Client: A lysine stands out at this site, the only positively charged residue among several acidic ones. The target is a bacterial SiaC family regulatory phosphoprotein domain-containing protein, and the binder is a 63-residue helical minibinder.

Target sequence: MDNLIIEATRSSPAIQFDADRHYLSICGESYPENAAAFYAPVFAWLKAFLAGLNDPATAVQVNLEIRYLNSSSTKVMLNFLDLLEQAAQDGKQIRVHWFYDPDNEAVLECGQDFSEELQALTFKLVEKG

Starting binder: GIIDEQYAAYEELLEGLDDRAFVKLYPILRRVRRMSTAAEARAVFREIDARVAEYFREVDAAR

A model of the two together, with the target as the first chain:
């Protein structure tokens, strides 16, 4: 399947999803005017990618470096993590790294709060630096 | 159903708070999606009520 590459803007993050490397990256700030429209191709890609993961030994790395989320993006990100959590419960090996700047306590707390719902998904808080 | 209507009402309530409060409280509301009984769902709604009340007390104490 093709990779998904979306360039960052002032209000939306960069998306770099690489199917062959099993590497997914979201980086930047997220307060797009229409979060549903911006993230629709992201969810479509992720669902197709996860459905094609047939080898349980294949590991997927997900790097999330999001410096700011408005409320609509927060809902989207939680739904994104739900899909990863369900895949992990189904036996797929998925590791999420949540990057935070030590000077940005709000992003650290956001990652901590998001991780509280996760059971099977490996979710690691990673200090930038 | 009634639980669905309550969920939507609480979602709207939380969307009226600032983004940081939303980040803290919305994951709690989402637990309703995993509850199998109305009693469990209502317990989550009561927890949201308590936390929203705490949020407003902290806002009032700050200014």

Consultant: Every structure and outcome here is computed, not measured in a laboratory. The starting binder has no reliably predicted position on the target. Each variant is built on the baseline, the best design so far, and compared with it.

Client: Would the E11Q variant be a stronger or a weaker candidate for binding the target?

Consultant: Weaker, the prediction suggests. The substitution removes a negative charge from the binder's first helix. Neither design docks convincingly, so contacts cannot explain the drop. Glu11 stays.

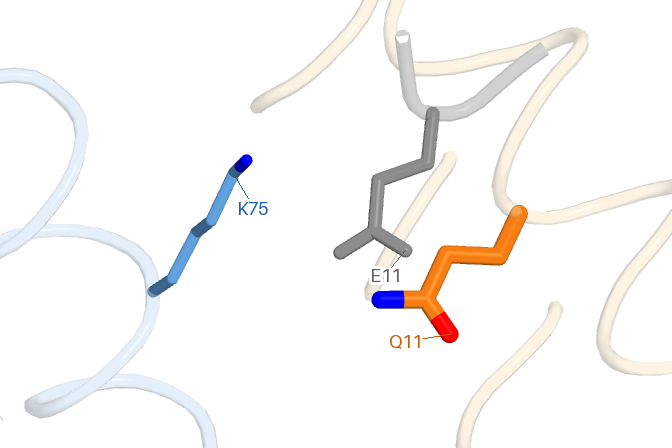
E11Q near the target's Lys75, with the old side chain in gray, the new one in orange and target residues in blue. Each close-up shows one of several predicted models, with close polar atoms joined by dashes; a bond that most other predictions lack is treated as absent in the text.

Client: Which direction does binding move with F22I?

Consultant: Downward, as modelled. A flat aromatic ring in the second helix becomes a smaller, branched side chain. The binder's placement is still uncertain, so the cause is too. Phe22 stays.

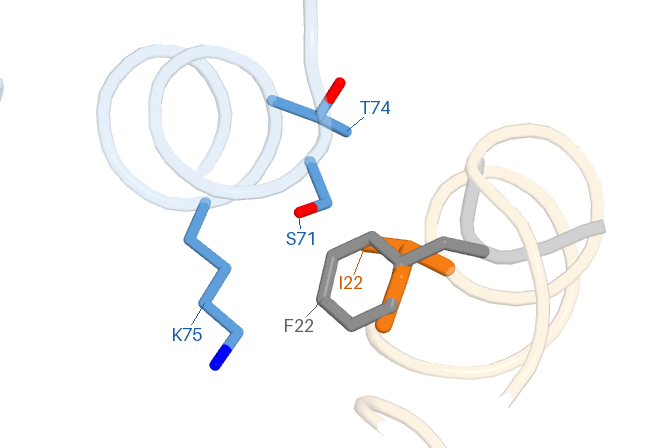
F22I with the target's Ser71, Thr74 and Lys75.

Client: Say what F22W does to the interaction with the target.

Consultant: It is predicted to loosen it. Tryptophan keeps the aromatic character and adds bulk, but brings no dependable pose. Neither alternative improves on Phe22.

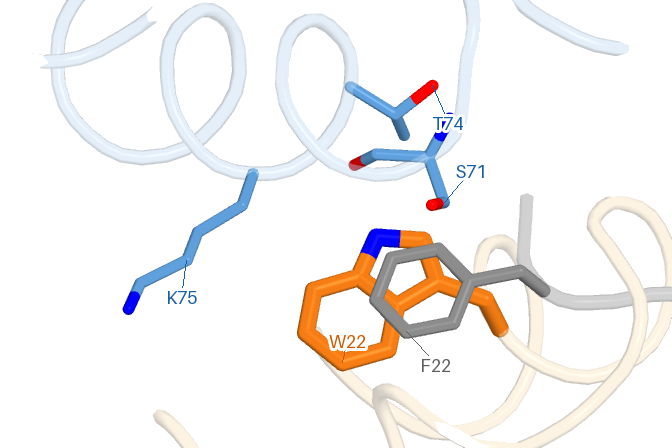
F22W beside the target's Ser71, Thr74 and Lys75.

Client: Would E11A with Y26W make a stronger or a weaker candidate?

Consultant: Weaker, by the prediction. The first helix loses a charge while the second gains a larger ring. The docking remains unsettled, and neither substitution can be blamed individually. Both are dropped.

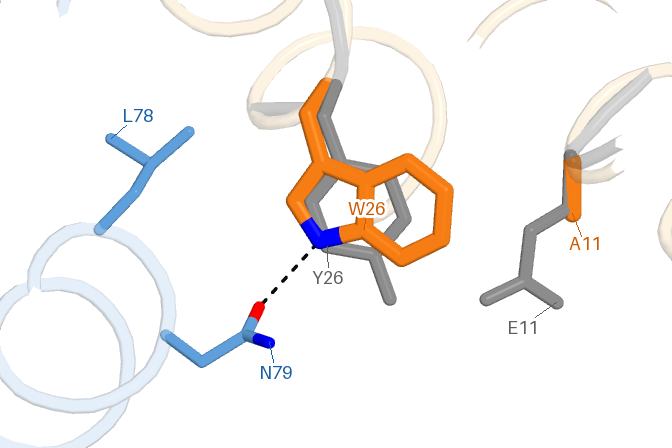
Y26W and E11A, with the old binder laid onto the new pose and the target's Leu78 and Asn79 drawn.

Client: Which way does binding move with K24E?

Consultant: Downward, in the model. This reverses a charge on the second helix. A glutamate might be unwelcome near so acidic a site, but without a trustworthy pose that is conjecture. Lys24 stays.

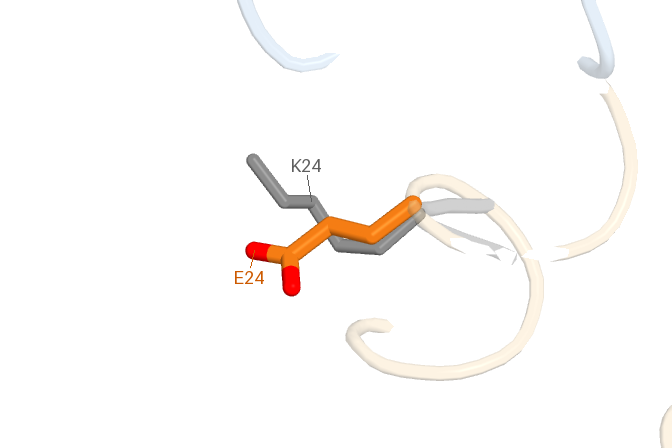
K24E, with the old binder laid onto the new pose and no target residue close enough to draw.

Client: Say what V23T does to the interaction.

Consultant: It tightens the predicted interaction greatly, and a well-defined complex appears. Threonine is about valine's size, with a hydroxyl replacing a methyl. From the second helix, Thr23 hydrogen-bonds to the target's Thr74 and nestles against Thr74, Cys110 and Phe114. A small, partly polar side chain probably suits this mixed surface. This variant becomes the baseline.

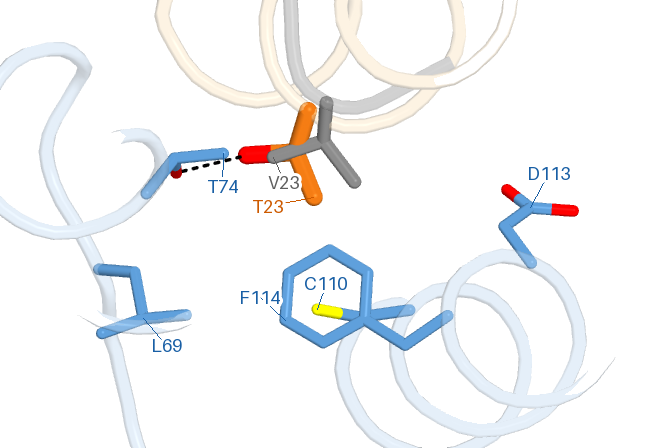
V23T among the target's Leu69, Thr74, Cys110, Asp113 and Phe114.

Client: Would Y26F be a stronger or a weaker candidate?

Consultant: Weaker, it is predicted. Phenylalanine lies against the target's Lys75 and Leu78 just as tyrosine does, while the binder's Arg31 stops packing against the target's Glu117. The missing hydroxyl seems to matter, though the local contacts do not show why. Tyr26 stays.

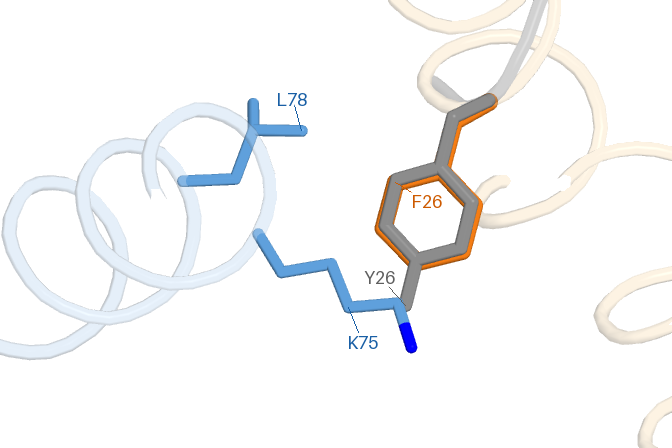
Y26F against the target's Lys75 and Leu78.

Client: Which direction does binding move with Y26W alone?

Consultant: Sharply downward, as computed. Tyrosine's packing on the target's Lys75 and Leu78 gives way to an uncertain placement of the whole binder. The larger ring system may not fit there, so the baseline stands.

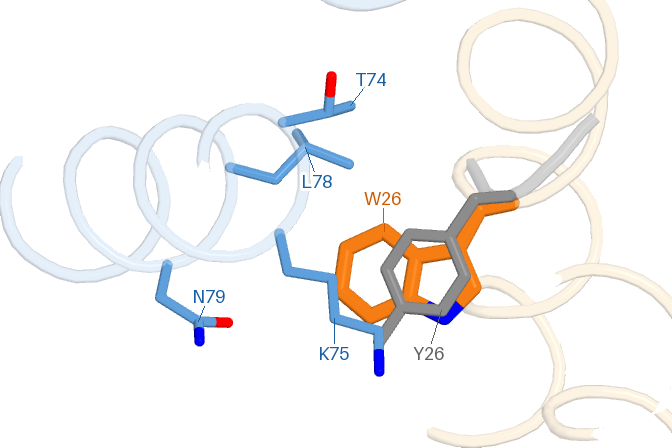
Y26W with the target's Thr74, Lys75, Leu78 and Asn79.

Client: Say what P27Y does to the interaction.

Consultant: It loosens the modelled interaction considerably. Pro27, in the second helix, rests on the target's Phe114 and Glu117, whereas tyrosine meets only Asp113. The binder's Arg31 loses its salt bridge and packing with Glu117, although Arg34 now leans on that residue. The bulky ring probably displaces this stretch of helix. Pro27 stays.

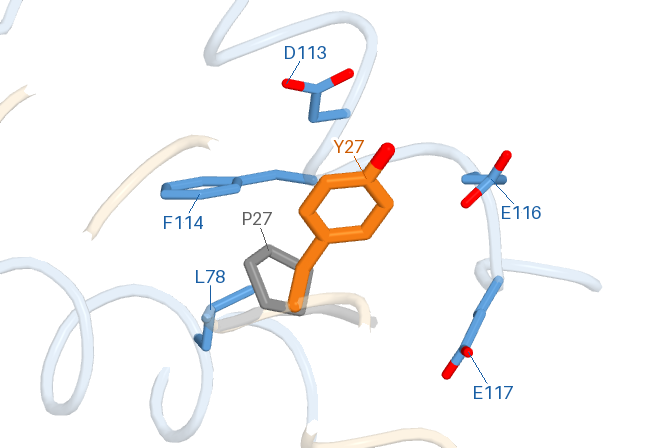
P27Y near the target's Leu78, Asp113, Phe114, Glu116 and Glu117.

Client: Would D19H with R34H be stronger or weaker?

Consultant: Much weaker, the model indicates. In the baseline, Asp19 hydrogen-bonds to the target's Tyr68 and the backbone of Ser71, and packs against Tyr68 and Asn70. Further along the second helix, Arg34 forms a salt bridge with the target's Glu117. With the largely neutral histidines, no reliable pose remains. Either substitution could be responsible, and neither is kept.

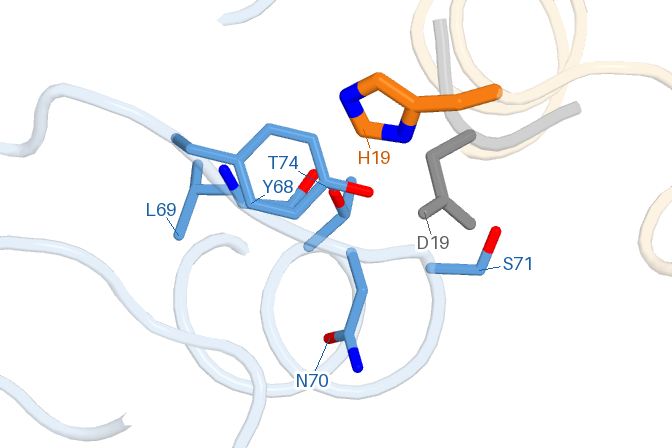
D19H by the target's Tyr68, Leu69, Asn70, Ser71 and Thr74.

Client: Which direction does binding move with P27V?

Consultant: Upward, in the prediction. Valine trades proline's contact with the target's Phe114 for Leu78 and Asp113, and keeps Glu117. It plausibly fits the hydrophobic Leu78 without tyrosine's bulk, and restores a backbone NH to the helix.

The binder's Asp19 loses touch with the target's Asn70 and Ser71 backbone, and Thr23 loses its hydrogen bond to the target's Thr74, so that bond appears dispensable. This is the new baseline.

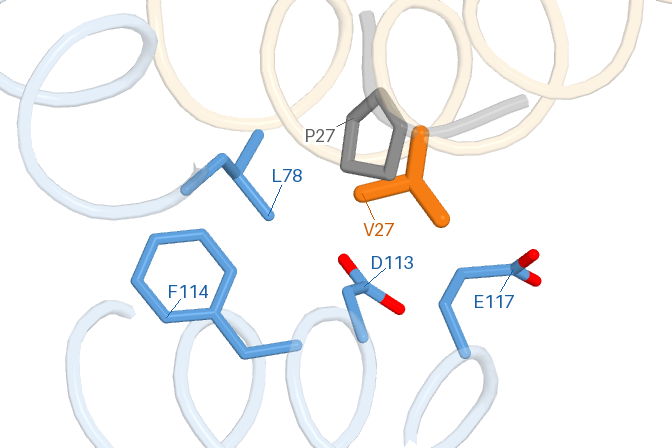
P27V with the target's Leu78, Asp113, Phe114 and Glu117.

Client: Say what E11W does to the interaction.

Consultant: It is expected to loosen it greatly. Glu11 packs against the target's Lys75 and forms a salt bridge with it, while tryptophan keeps only the packing. The binder's Arg31 also loses its bridge to the target's Glu117, though Asp19 regains the target's Asn70. Charge seems to count here, consistent with E11Q. Glu11 stays.

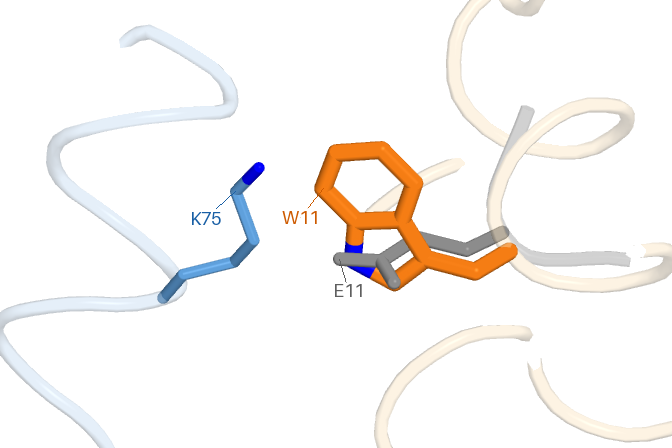
E11W beside the target's Lys75.

Client: Would E15R be a stronger or a weaker candidate?

Consultant: Weaker, as modelled. Glu15, a turn along the first helix, also forms a salt bridge with the target's Lys75. Arginine puts a positive charge next to that lysine, probably turning attraction into repulsion. Glu15 stays.

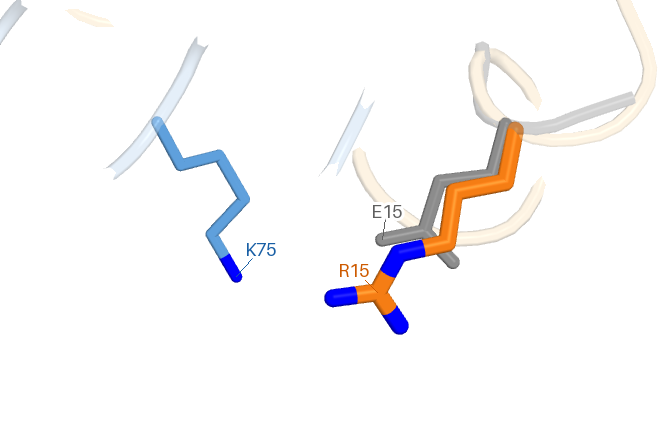
E15R near the target's Lys75.

Client: Which way does binding move with F22H plus R34Q?

Consultant: Far downward, the prediction says. In the baseline, Phe22 covers the target's Ser71, Thr74 and Lys75, and Arg34 pairs with the target's Glu117. With a more polar ring and a neutral glutamine, the docking becomes uncertain. Their effects cannot be separated, and both are discarded.

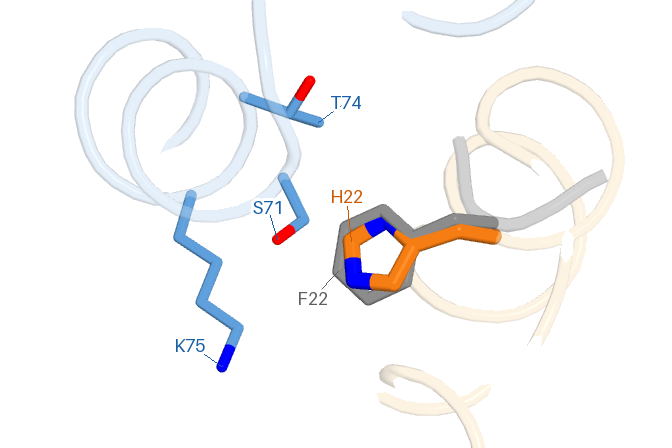
F22H with the target's Ser71, Thr74 and Lys75.

Client: Say what V27L does to the interaction.

Consultant: Nothing notable; the predicted interaction holds. Like valine, leucine touches the target's Leu78, Asp113 and Glu117. The binder's Arg20 and Lys24 gain packing on the target's Glu109, while Arg20 leaves its Ala106 and Thr23 leaves its Thr74 and Cys110. These shifts may cancel out. Val27 stays.

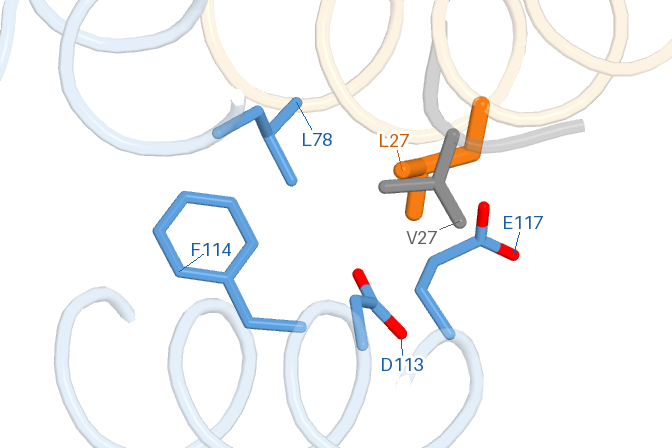
V27L among the target's Leu78, Asp113, Phe114 and Glu117.

Client: Would F22S be stronger or weaker?

Consultant: Far weaker, as computed. Serine removes the ring that lies across the target's Ser71, Thr74 and Lys75, and the binder no longer settles in a definite place. Given the earlier isoleucine and tryptophan results, phenylalanine's particular size and shape probably matter. Phe22 stays.

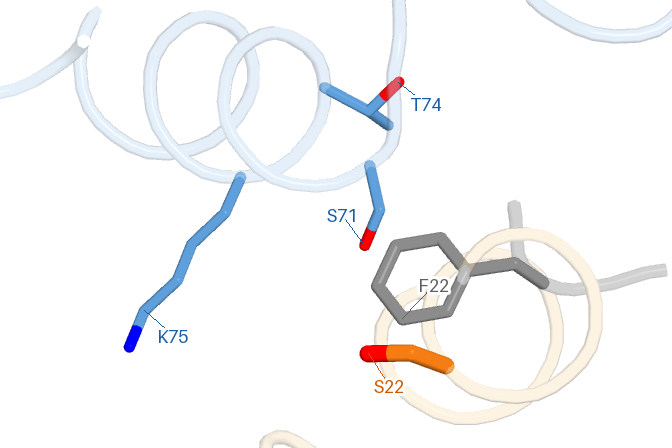
F22S by the target's Ser71, Thr74 and Lys75.

Client: Which direction does binding move with Y26K?

Consultant: Steeply downward, in the model. Tyrosine's ring against the target's Lys75 and Leu78 becomes a flexible, positive side chain, and the pose is no longer dependable. Lost packing and repulsion from Lys75 could both contribute. Tyr26 stays.

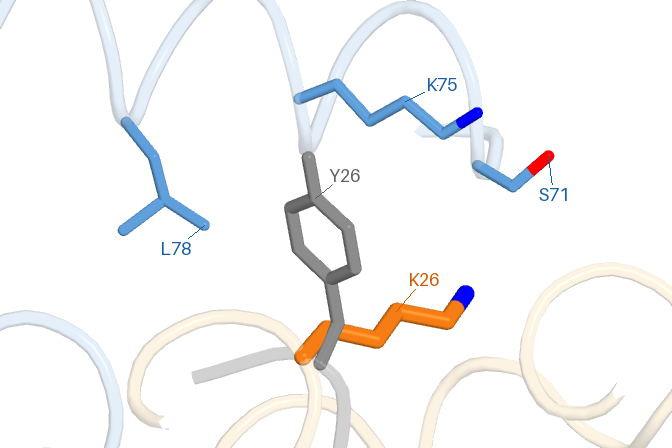
Y26K, with the variant laid onto the earlier design's pose and the target's Ser71, Lys75 and Leu78 drawn.

Client: Say what R42Q does to the interaction.

Consultant: Nothing much; the computed interaction holds. Position 42 lies in the binder's third helix, and neither arginine nor glutamine makes lasting contact with the target, which likely explains the indifference. The baseline is unchanged.

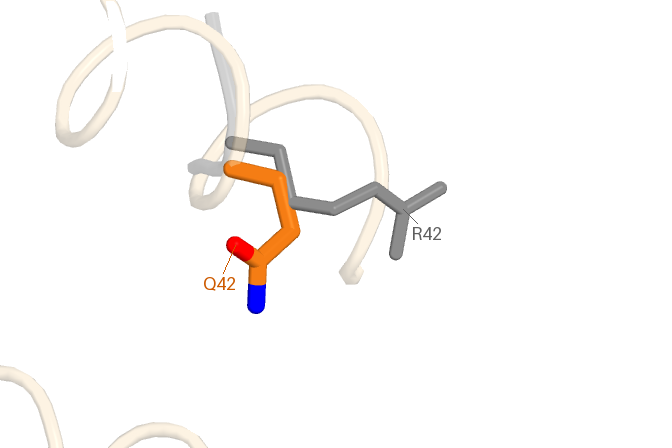
R42Q, with no target residue near enough to draw.

Client: Would Y10R with D19E be a stronger or a weaker candidate?

Consultant: Stronger, the prediction suggests. Glu19 keeps aspartate's hydrogen bond and packing with the target's Tyr68, and also reaches Asn70, perhaps through its extra length. The binder's Val27 loses contact with the target's Glu117. Position 10, in the first helix, has no consistent target contact before or after, but it could act indirectly, so neither substitution earns sole credit. Both are carried forward.

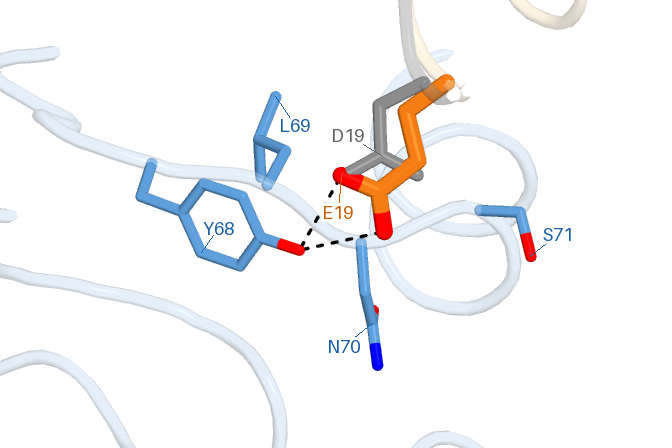
D19E with the target's Tyr68, Leu69, Asn70 and Ser71.

Client: Which design is best overall?

Consultant: That last variant, carrying Y10R, D19E, V23T and P27V. Its interface is confidently modelled, and its predicted binding is far better than the starting design's.

Final binder: GIIDEQYAAREELLEGLDERAFTKLYVILRRVRRMSTAAEARAVFREIDARVAEYFREVDAAR

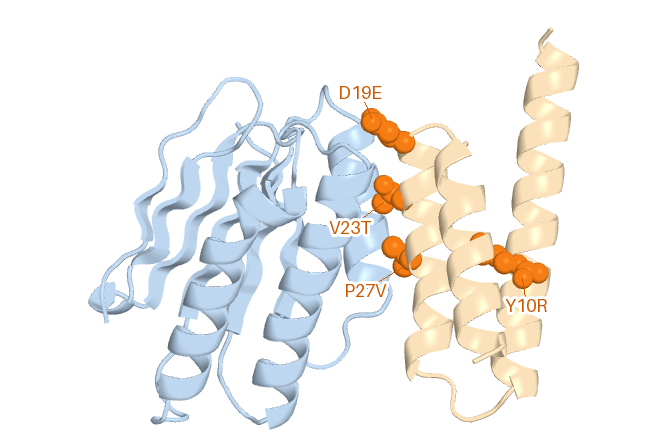
The whole final complex, with the target in pale blue, the binder in pale orange and side chains that differ from the start as orange spheres.

Client: What does this target want from a binder?

Consultant: The predictions favor a helix with a well-fitted center and complementary charges around it. On the binder, that means phenylalanine at 22 and tyrosine at 26, flanking the target's Lys75; threonine at 23, against Thr74, Asp113 and Phe114; and valine or leucine at 27, against Leu78.

Around that center, they favor glutamates at binder positions 11 and 15 for the target's Lys75, and an acidic side chain at 19 for its Tyr68 loop.

Positive binder residues meet the target's acids: Arg20 pairs with Glu109, Lys24 with Glu109 and Asp113, Arg30 with Asp82, and Arg31 and Arg34 with Glu117. That part rests mostly on the modelled structure, since positions 20, 30 and 31 are never varied and 34 changes only alongside other positions.

The predictions disfavor positive charge beside the target's Lys75, an acid at binder position 24, replacing the rings at 22 and 26, and bulky aromatics at 11 or 27.